# Editing a minibinder against a VirE N-terminal domain-containing protein

The target is a VirE N-terminal domain-containing protein from Prevotellaceae.

Target sequence: MDKMYEMSYFNGPITNKVPLTTLGLIEVAAIVKSKELEPQTMLLRTITDHEAARQYKGSNFPYVTPAGVFSYCSDASLVRHSSVLCMDLDHVEDVDGLKQKLIADPHFKTLMAFRSPSGDGLKWFIEIDLTRCNHRQWFDAVRNYLMSLYGLSPKQADPSVRNESRACFLCYDPEVYVNPVLTVDK

Starting binder sequence: MREAIEGMSHEDFVMYFVLISLLQMARARRRGDDSDEDRRYDDDDRAFLRRLMGDPFYRRALREFER

The two are predicted to dock like this:
Amino acid sequence: MDKMYEMSYFNGPITNKVPLTTLGLIEVAAIVKSKELEPQTMLLRTITDHEAARQYKGSNFPYVTPAGVFSYCSDASLVRHSSVLCMDLDHVEDVDGLKQKLIADPHFKTLMAFRSPSGDGLKWFIEIDLTRCNHRQWFDAVRNYLMSLYGLSPKQADPSVRNESRACFLCYDPEVYVNPVLTVDK
Amino acid sequence: MREAIEGMSHEDFVMYFVLISLLQMARARRRGDDSDEDRRYDDDDRAFLRRLMGDPFYRRALREFER
């Protein structure tokens, strides 16, 4: 049985650019739901200094490359694309409310969504079709959609995660959403 | 804009927002306003924009959006 929506998984720290293994999206969601990352997630959220929080996250959290399987965490090292785009939404006033609206969105199929490590953002994983346009064009389109239809500001829809090899830190979220279609047939 | 979007298939809807994003980047580049290198408008983007603008469906959708 092939894993659905395969992506590379990396041990921390963020300076480690060689993948440990390849995970399917369901396996990634299981890590997010488990208590394994709870201690460092809760500690991170107590850190008030922005730079200290960023350094703690980069040193203590594993990450994935949602766009696919890589031999090294760089755009040039993409082995195969997962058909997944992860949007990183920051500074969200009502994370749970936005999450529910996005899960119900009629235009984009939500595969997974979880609260960001900082606690004030959302990681939103959607399915994309690369036969129509490339990854970066998908990102720009989805970002424009979010700003136009959800009223997100340019800073809330983080433009820096446009590239294929962009890291997505995993954290503890017992309320991680996984699209039910992914869990029924397997 | 909501009415134009509401009647679109999922595939057409996505391509419509790709078109809008490419137009924004092309206009910003012409003004010298393109300060973000990660969002650079290149030859592949230009060719893709030309292809989308050659399709009567997307030209019509763009006119309705600008209304």
């Amino acid at each position: 049985m092939d894993k659905m929506y395969e992506m590379s998984y990396f041990n921390g720290p963020i300076t480690n650019k060689v993948p440990l293994t390849t995970l399917g999206l369901i396996e990634v969601a299981a890590i997010v739901k488990s208590k394994e990352l709870e201690p460092q997630t809760m500690l991170l959220r107590t850190i008030t200094d922005h730079e200290a929080a960023r350094q703690y996250k980069g040193s203590n959290f594993p990450y994935v490359t949602p766009a696919g399987v890589f031999s090294y965490c760089s755009d040039a090292s993409l082995v195969r694309h997962s058909s997944v785009l992860c949007m990183d939404l920051d500074h969200v006033e009502d994370v749970d409310g936005l999450k529910q609206k996005l899960i119900a969105d009629p235009h984009f199929k939500t595969l997974m969504a979880f609260r960001s490590p900082s606690g004030d953002g959302l990681k939103w994983f959607i399915e994309i079709d690369l036969t129509r346009c490339n990854h970066r064009q998908w990102f720009d389109a989805v970002r424009n959609y979010l700003m136009s239809l959800y009223g997100l500001s340019p800073k809330q829809a983080d433009p820096s995660v446009r590239n294929e090899s962009r890291a997505c830190f995993l954290c503890y979220d017992p309320e991680v959403y996984v699209n039910p279609v992914l869990t029924v047939d397997k | 804009m909501r009415e134009a979007i509401e009647g679109m298939s999922h595939e057409d809807f996505v391509m419509y927002f790709v078109l809008i994003s490419l137009l924004q980047m092309a206009r910003a580049r012409r003004r010298g306003d393109d300060s973000d290198e990660d969002r650079r408008y290149d030859d592949d983007d230009r060719a893709f924009l030309r292809r989308l603008m050659g399709d009567p469906f997307y030209r019509r959708a763009l006119r309705e959006f600008e209304r």

All structures and outcomes here are computed predictions, and none comes from a measurement of binding.

## Side chains along binder helices 2 and 3

The first mutant changes Val18 to Ile in binder helix 2, and predicted affinity decreases relative to the starting design. Neither design can be placed reliably on the target, so there are no contacts to explain why an extra methylene group is unwelcome. Val18 stays.

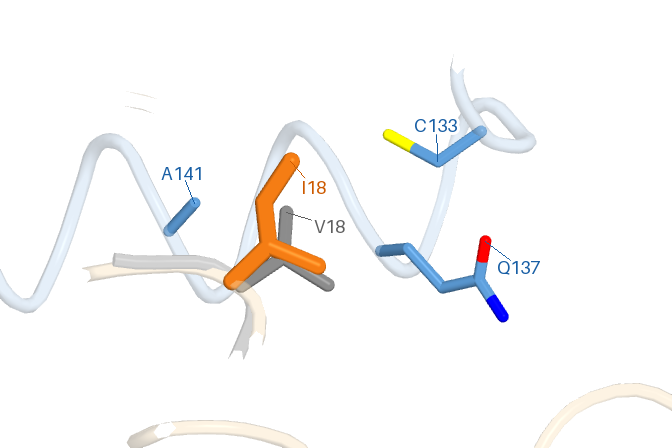
Val18 to Ile, with the old side chain in gray, the new one in orange, and target Cys133, Gln137 and Ala141 in blue. In every panel, a dashed line is a polar contact in that particular model; the text follows the consensus of the predictions, so the two can differ.

The next mutant combines His10 to Arg, Phe17 to Tyr and Val18 to Met, all in helix 2. As far as predicted binding goes, the combination is detrimental. The binder's position remains uncertain, and the loss cannot be assigned to any single edit. All three are dropped.

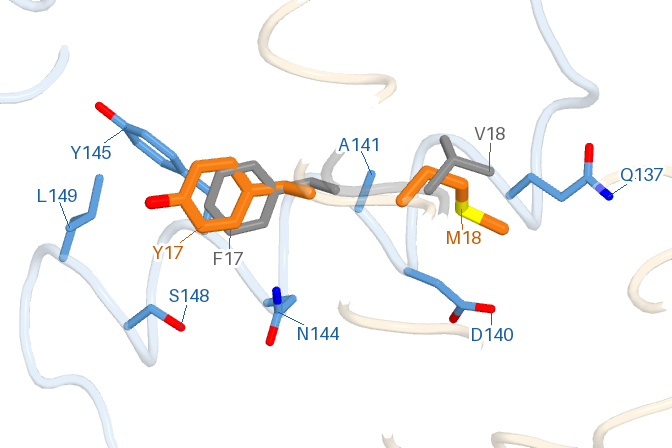
Phe17 to Tyr and Val18 to Met, with target residues including Gln137, Ala141, Asn144 and Tyr145.

Next to the starting design, a mutant with Phe48 to Ile in helix 3 is predicted to bind about equally well. Trading the ring for a branched aliphatic side chain still gives no dependable binding arrangement to interpret. The start remains the best design so far.

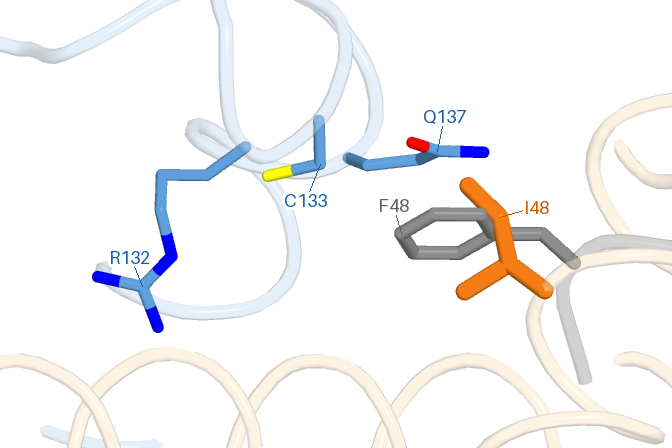
Phe48 to Ile, with target Arg132, Cys133 and Gln137.

## Around target His107, and a binder loop

With Phe13 changed to Val in helix 2, interaction with the target is predicted to be favoured. The binder now takes up a well-defined position, with Val13 packed against target His107 and Tyr145. A plausible inference is that the phenyl ring is too bulky to let the helix settle here, while valine offers a nonpolar surface that fits. Val13 is carried forward.

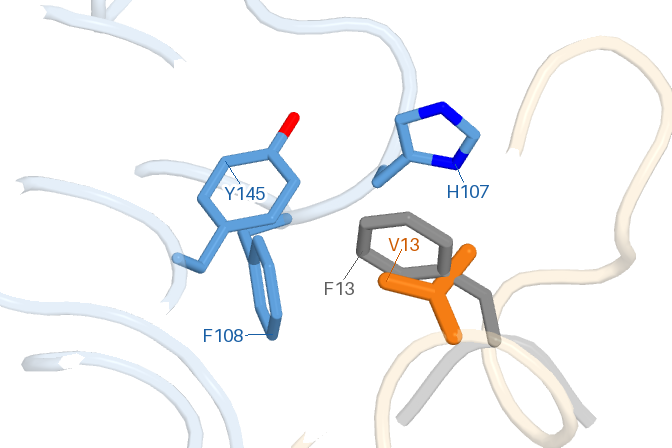
Phe13 to Val, with target His107, Phe108 and Tyr145.

For the His10 to Ser mutant, near the start of helix 2, the modelled interface binds better. Like the histidine, serine rests against target His107 and hydrogen-bonds to its backbone. Elsewhere, binder Met15 loses its packing against target Cys133. These contacts do not explain the gain, though a small polar side chain may make the same bond with less crowding. Ser10 is kept.

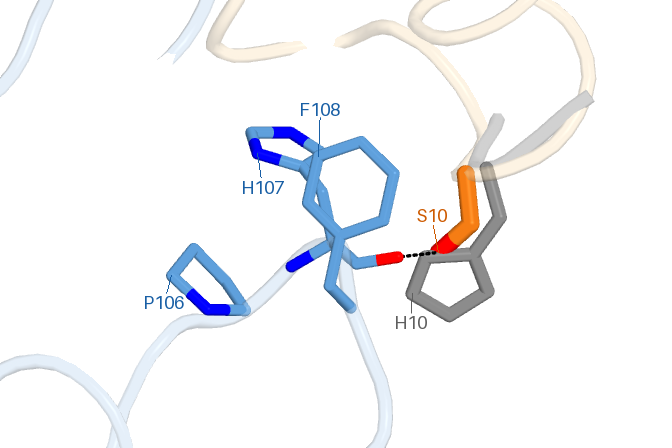
His10 to Ser, with target Pro106, His107 and Phe108.

The predicted binding outcome for Glu37 to Pro, compared with the best design so far, is a wash. This binder loop position makes no lasting contact with the target in either form, which may be why removing a charge and restricting the backbone matter little. Glu37 stays.

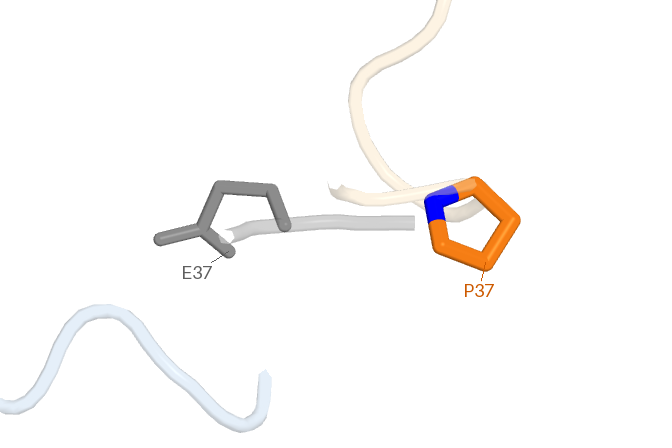
Glu37 to Pro, with the old binder laid onto the new pose and no target residue near enough to draw.

## Around target Phe108, Trp138 and Arg132

Changing Val14 to Tyr in helix 2 decreases predicted affinity relative to the best design so far. Valine nestles against target Phe108 and Trp138. Tyrosine keeps those partners and also reaches target Cys133, while binder Ser21 gains hydrogen bonds to target Asn144 and the backbone of Asp140. Added contacts need not mean a better fit: the large ring may disturb how the helix sits on this aromatic patch. Val14 stays.

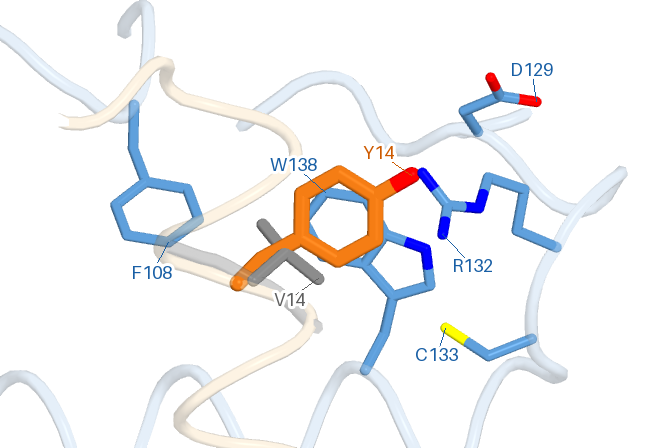
Val14 to Tyr, with target Phe108, Asp129, Arg132, Cys133 and Trp138.

For predicted binding, pairing Val14 to Ile with Ser21 to Tyr is severely detrimental. Before these helix 2 edits, Val14 lies against target Phe108 and Trp138, and Ser21 against target Asp140. Afterwards the binder has no reliable placement. Both edits add bulk to the contact face, so crowding is a reasonable guess, but their effects cannot be separated. Neither is kept.

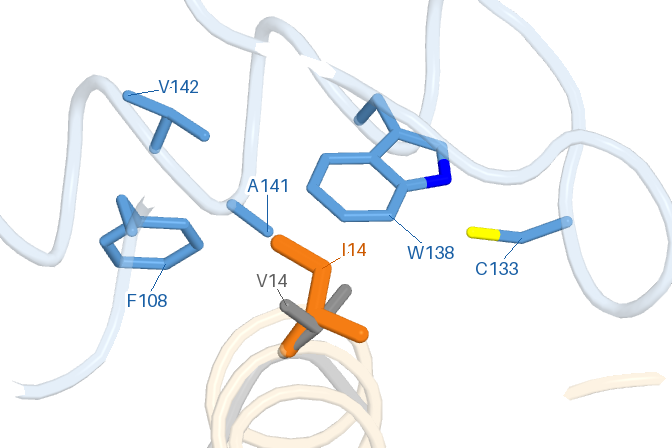
Val14 to Ile, with target Phe108, Cys133, Trp138, Ala141 and Val142.

Next to the best design so far, a mutant with Glu11 to Leu in helix 2 and Asp45 to Leu in helix 3 is predicted to bind far worse. Glu11 forms a salt bridge with target Arg132 and packs against it, while Asp45 pairs with target Arg136. Leucine can make neither charge pair, and the modelled complex becomes uncertain. At least one of these acidic residues probably helps hold the binder in place, and both are retained.

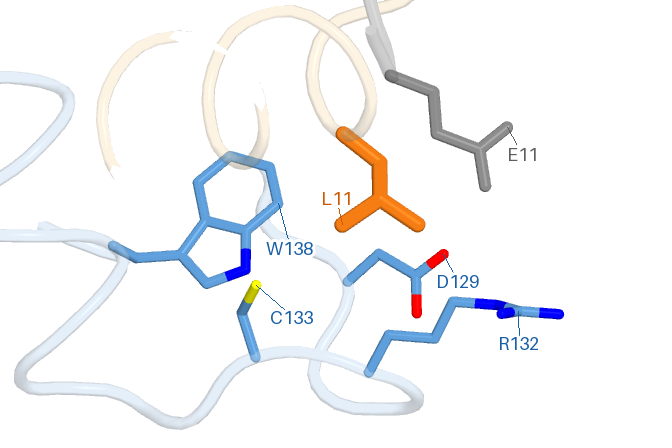
Glu11 to Leu, with target Asp129, Arg132, Cys133 and Trp138.

## The loop before helix 2, and the face of helix 3

With Ser9 changed to Thr, interaction with the target is expected to be essentially unaffected. Either residue only grazes target His107 from the loop before helix 2, so the added methyl group seems to have little to engage. Ser9 stays.

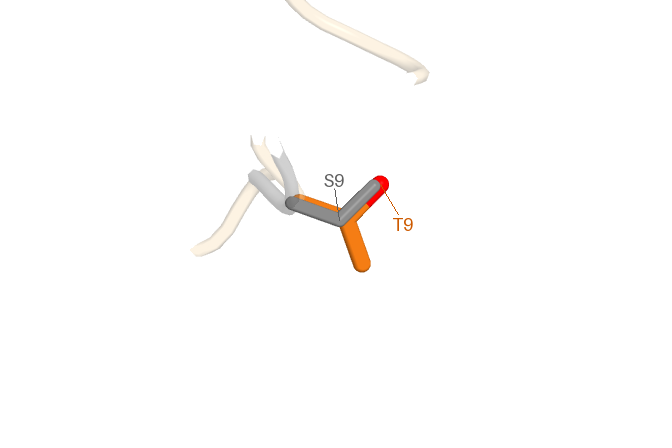
Ser9 to Thr, with no target residue near enough to draw.

For the mutant combining Phe48 to Leu and Arg51 to Glu in helix 3, the modelled interface binds better. Phe48 touches target Cys133 and Gln137, whereas the smaller leucine keeps only Cys133. Arg51 has no stable partner on the target, but glutamate forms a salt bridge with target Arg132. Replacing a positive charge with a negative one near an arginine makes chemical sense, although this mutant does not show which edit matters. Both are carried forward.

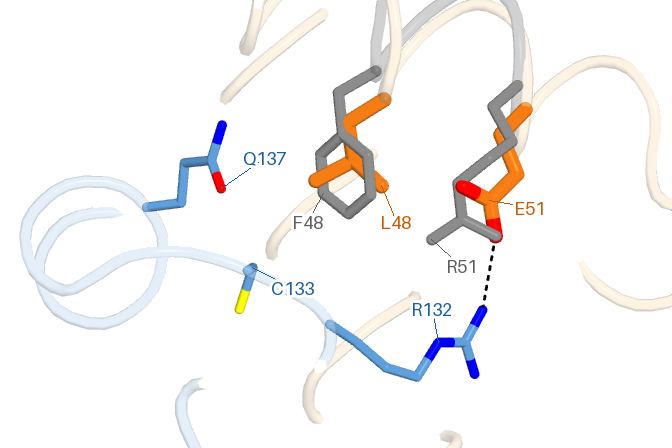
Phe48 to Leu and Arg51 to Glu, with target Arg132, Cys133 and Gln137.

## The target helix around Asn144 and the loop leading into it

The predicted outcome for Phe17 to Ile in helix 2, against the best design so far, is a large loss. The phenyl ring spreads across target Ala141, Asn144, Tyr145, Ser148 and Leu149. Isoleucine keeps Ala141 and Tyr145 and picks up target Phe108, but gives up the rest.

The effects extend along the binder. Val14 gains contact with target His107, and Val18 with target Cys133 and Trp138. Meanwhile, binder Ile5 stops packing against target His107 and Leu149, and Ser10 loses its hydrogen bond to the His107 backbone. This suggests that the broad, flat ring helps seat the whole helix in a way a compact branched side chain cannot. Phe17 stays.

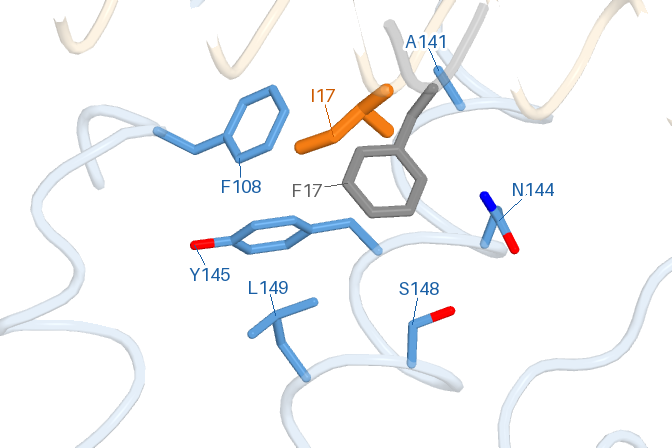
Phe17 to Ile, with target Phe108, Ala141, Asn144, Tyr145, Ser148 and Leu149.

Changing Glu51 to Leu in helix 3 leaves predicted affinity roughly matched to the best design so far. Its salt bridge to target Arg132 disappears, binder Glu11 gains packing against that arginine, and binder Ile5 loses packing against target His107. The bridge from position 51 therefore looks dispensable. The earlier gain may owe more to Leu48 or to the removal of Arg51. Glu51 stays.

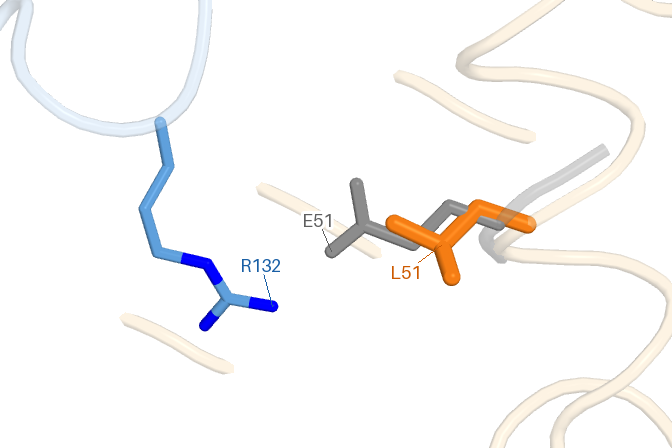
Glu51 to Leu, with target Arg132.

The next mutant carries Ile20 to Val in helix 2, Asp44 to Glu in helix 3 and Arg60 to Asp in helix 4. As far as predicted binding goes, the set is beneficial. Position 20 only brushes target Asn144 in either form, and position 60 has no persistent target contact. Asp44 skims target Gln137, whereas the longer glutamate hydrogen-bonds to target Asn134. Binder Ile5 also loses its packing against target His107. The glutamate's extra reach is a possible explanation, but no mutant isolates it. All three edits are kept.

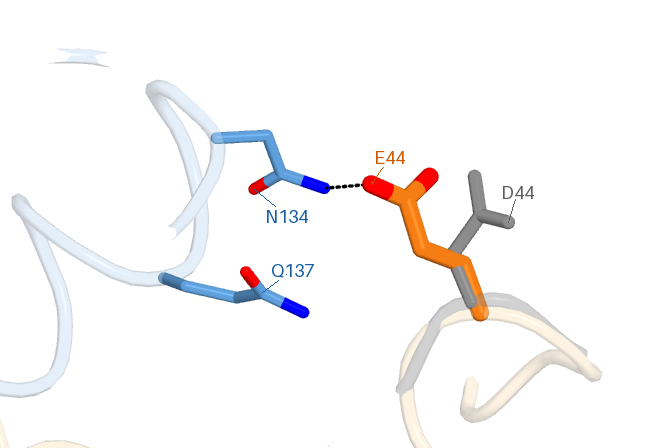
Asp44 to Glu, with target Asn134 and Gln137.

## The binder's N-terminal end and the loop before helix 3

Next to the best design so far, a mutant with Ile5 to Val in helix 1 and Arg39 to Phe in the loop is predicted to bind about as well. Position 5 hydrogen-bonds to target His107 through its own backbone, a bond that survives the shorter side chain. Arg39 lightly touches target Pro159 and Arg162, and phenylalanine just grazes Arg162. Neither side chain appears to contribute much, and the edits are not kept.

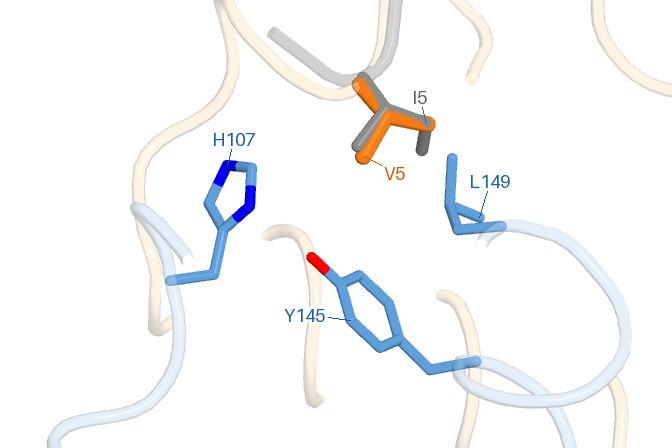
Ile5 to Val, with target His107, Tyr145 and Leu149.

With Met1 to Tyr at the N-terminus, Gln24 to His in helix 2 and Asp42 to Leu in the loop, interaction is predicted to be disfavoured. Tyrosine packs against target Ser148 and Leu149, which methionine hardly reaches. However, His24 lacks the glutamine's hydrogen bond to target Asn144, and Leu42 lacks the aspartate's salt bridge to target Arg136.

Elsewhere, binder Ser21 gains hydrogen bonds to target Asn144 and the Asp140 backbone, and binder Asp38 exchanges its backbone hydrogen bond to target Arg162 for a salt bridge. The lost polar contacts may outweigh the new ones, but no single edit can be blamed. All three are dropped.

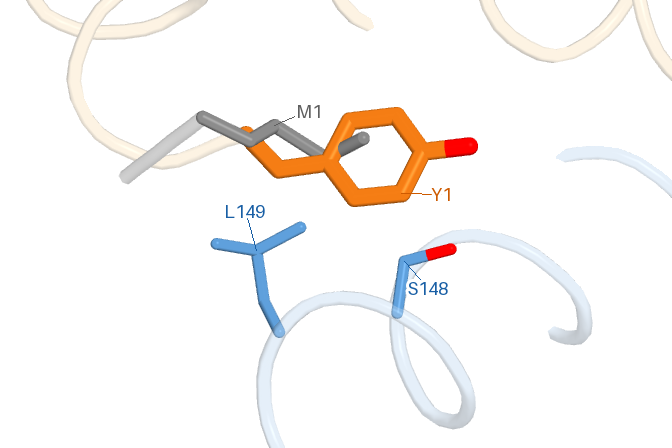
Met1 to Tyr, with target Ser148 and Leu149.

For the mutant with Asp38 to Glu and Arg39 to Phe in the loop, plus Glu64 to Arg in helix 4, the modelled interface binds much as before. Glu38 preserves the backbone hydrogen bond to target Arg162 and adds packing against target Pro159, while Phe39 loses the arginine's faint contact with both. Position 64 has no consistent target partner either way, and binder Ile5 regains packing against target His107. These changes seem either minor or offsetting, and none is carried forward.

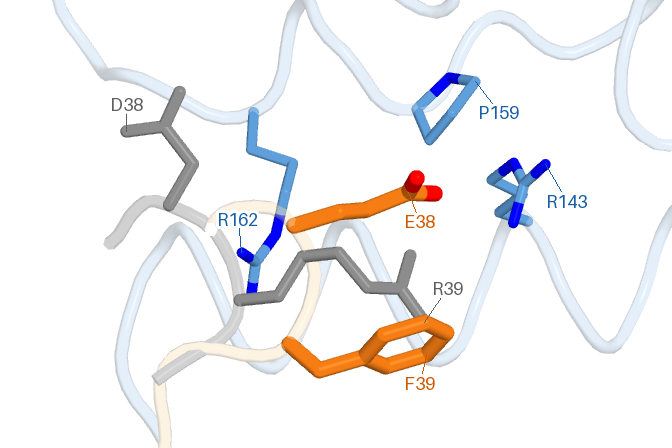
Asp38 to Glu and Arg39 to Phe, with the old binder laid onto the new pose and target Arg143, Pro159 and Arg162 drawn.

The predicted outcome for Gly7 to Glu in helix 1 together with Asp42 to Thr in the loop is a gain over the best design so far. Position 7 makes no lasting target contact before or after, and Thr42 gives up the salt bridge to target Arg136 without finding a new partner. The contacts do not explain this result. Glutamate generally supports a helix better than glycine does, which could help, but neither edit is tested alone. The gain also makes the missing Asp42 bridge a weak explanation for the earlier loss with Leu42. Both edits are kept.

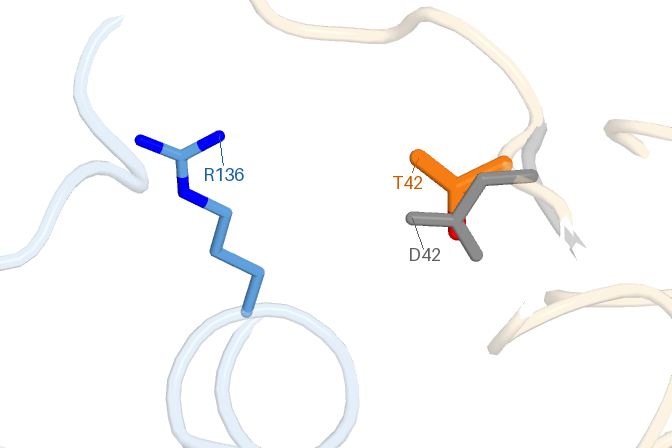
Asp42 to Thr, with target Arg136.

## The whole interface

The best design overall carries Gly7 to Glu, His10 to Ser, Phe13 to Val, Ile20 to Val, Asp42 to Thr, Asp44 to Glu, Phe48 to Leu, Arg51 to Glu and Arg60 to Asp. It is predicted to bind far better than the start, and its interface is modelled with confidence.

Final binder sequence: MREAIEEMSSEDVVMYFVLVSLLQMARARRRGDDSDEDRRYTDEDRALLRELMGDPFYRDALREFER

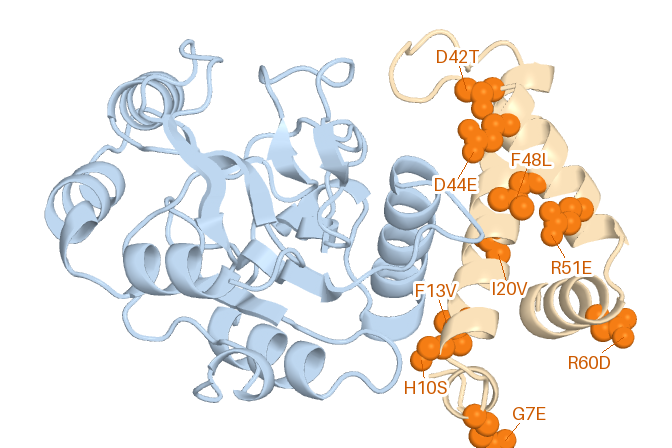
The final complex, with the target in pale blue, the binder in pale orange and the side chains that differ from the start as orange spheres.

The predictions favour a binder whose helix 2 presents a carefully sized nonpolar face. Position 17 prefers a phenyl ring, lying along the target helix from Ala141 to Leu149. Its neighbours are compact: Val13 against target His107 and Tyr145, Val14 against Phe108 and Trp138, and Val18 against Gln137 and Ala141. Binder Met15 and Ser21 extend the face to target Arg132 and Asp140, respectively.

Around this core, the favoured design uses polar and acidic groups. Binder Ser10 and the Ile5 backbone hydrogen-bond to target His107, Gln24 to target Asn144, and the Asp38 backbone to target Arg162. Binder Glu11 and Glu51 pair with target Arg132, while Glu44 bonds to target Asn134 and Asp45 now bonds to target Gln137. Not every salt bridge appears necessary, since those from positions 42 and 51 can each be lost without a predicted penalty.

The predictions argue against aromatic bulk at binder positions 13 and 14, enlarging positions 14 and 21 together, replacing Phe17 with isoleucine, and making both Glu11 and Asp45 nonpolar. The edits tried at loop positions 9 and 37 to 39 make little predicted difference.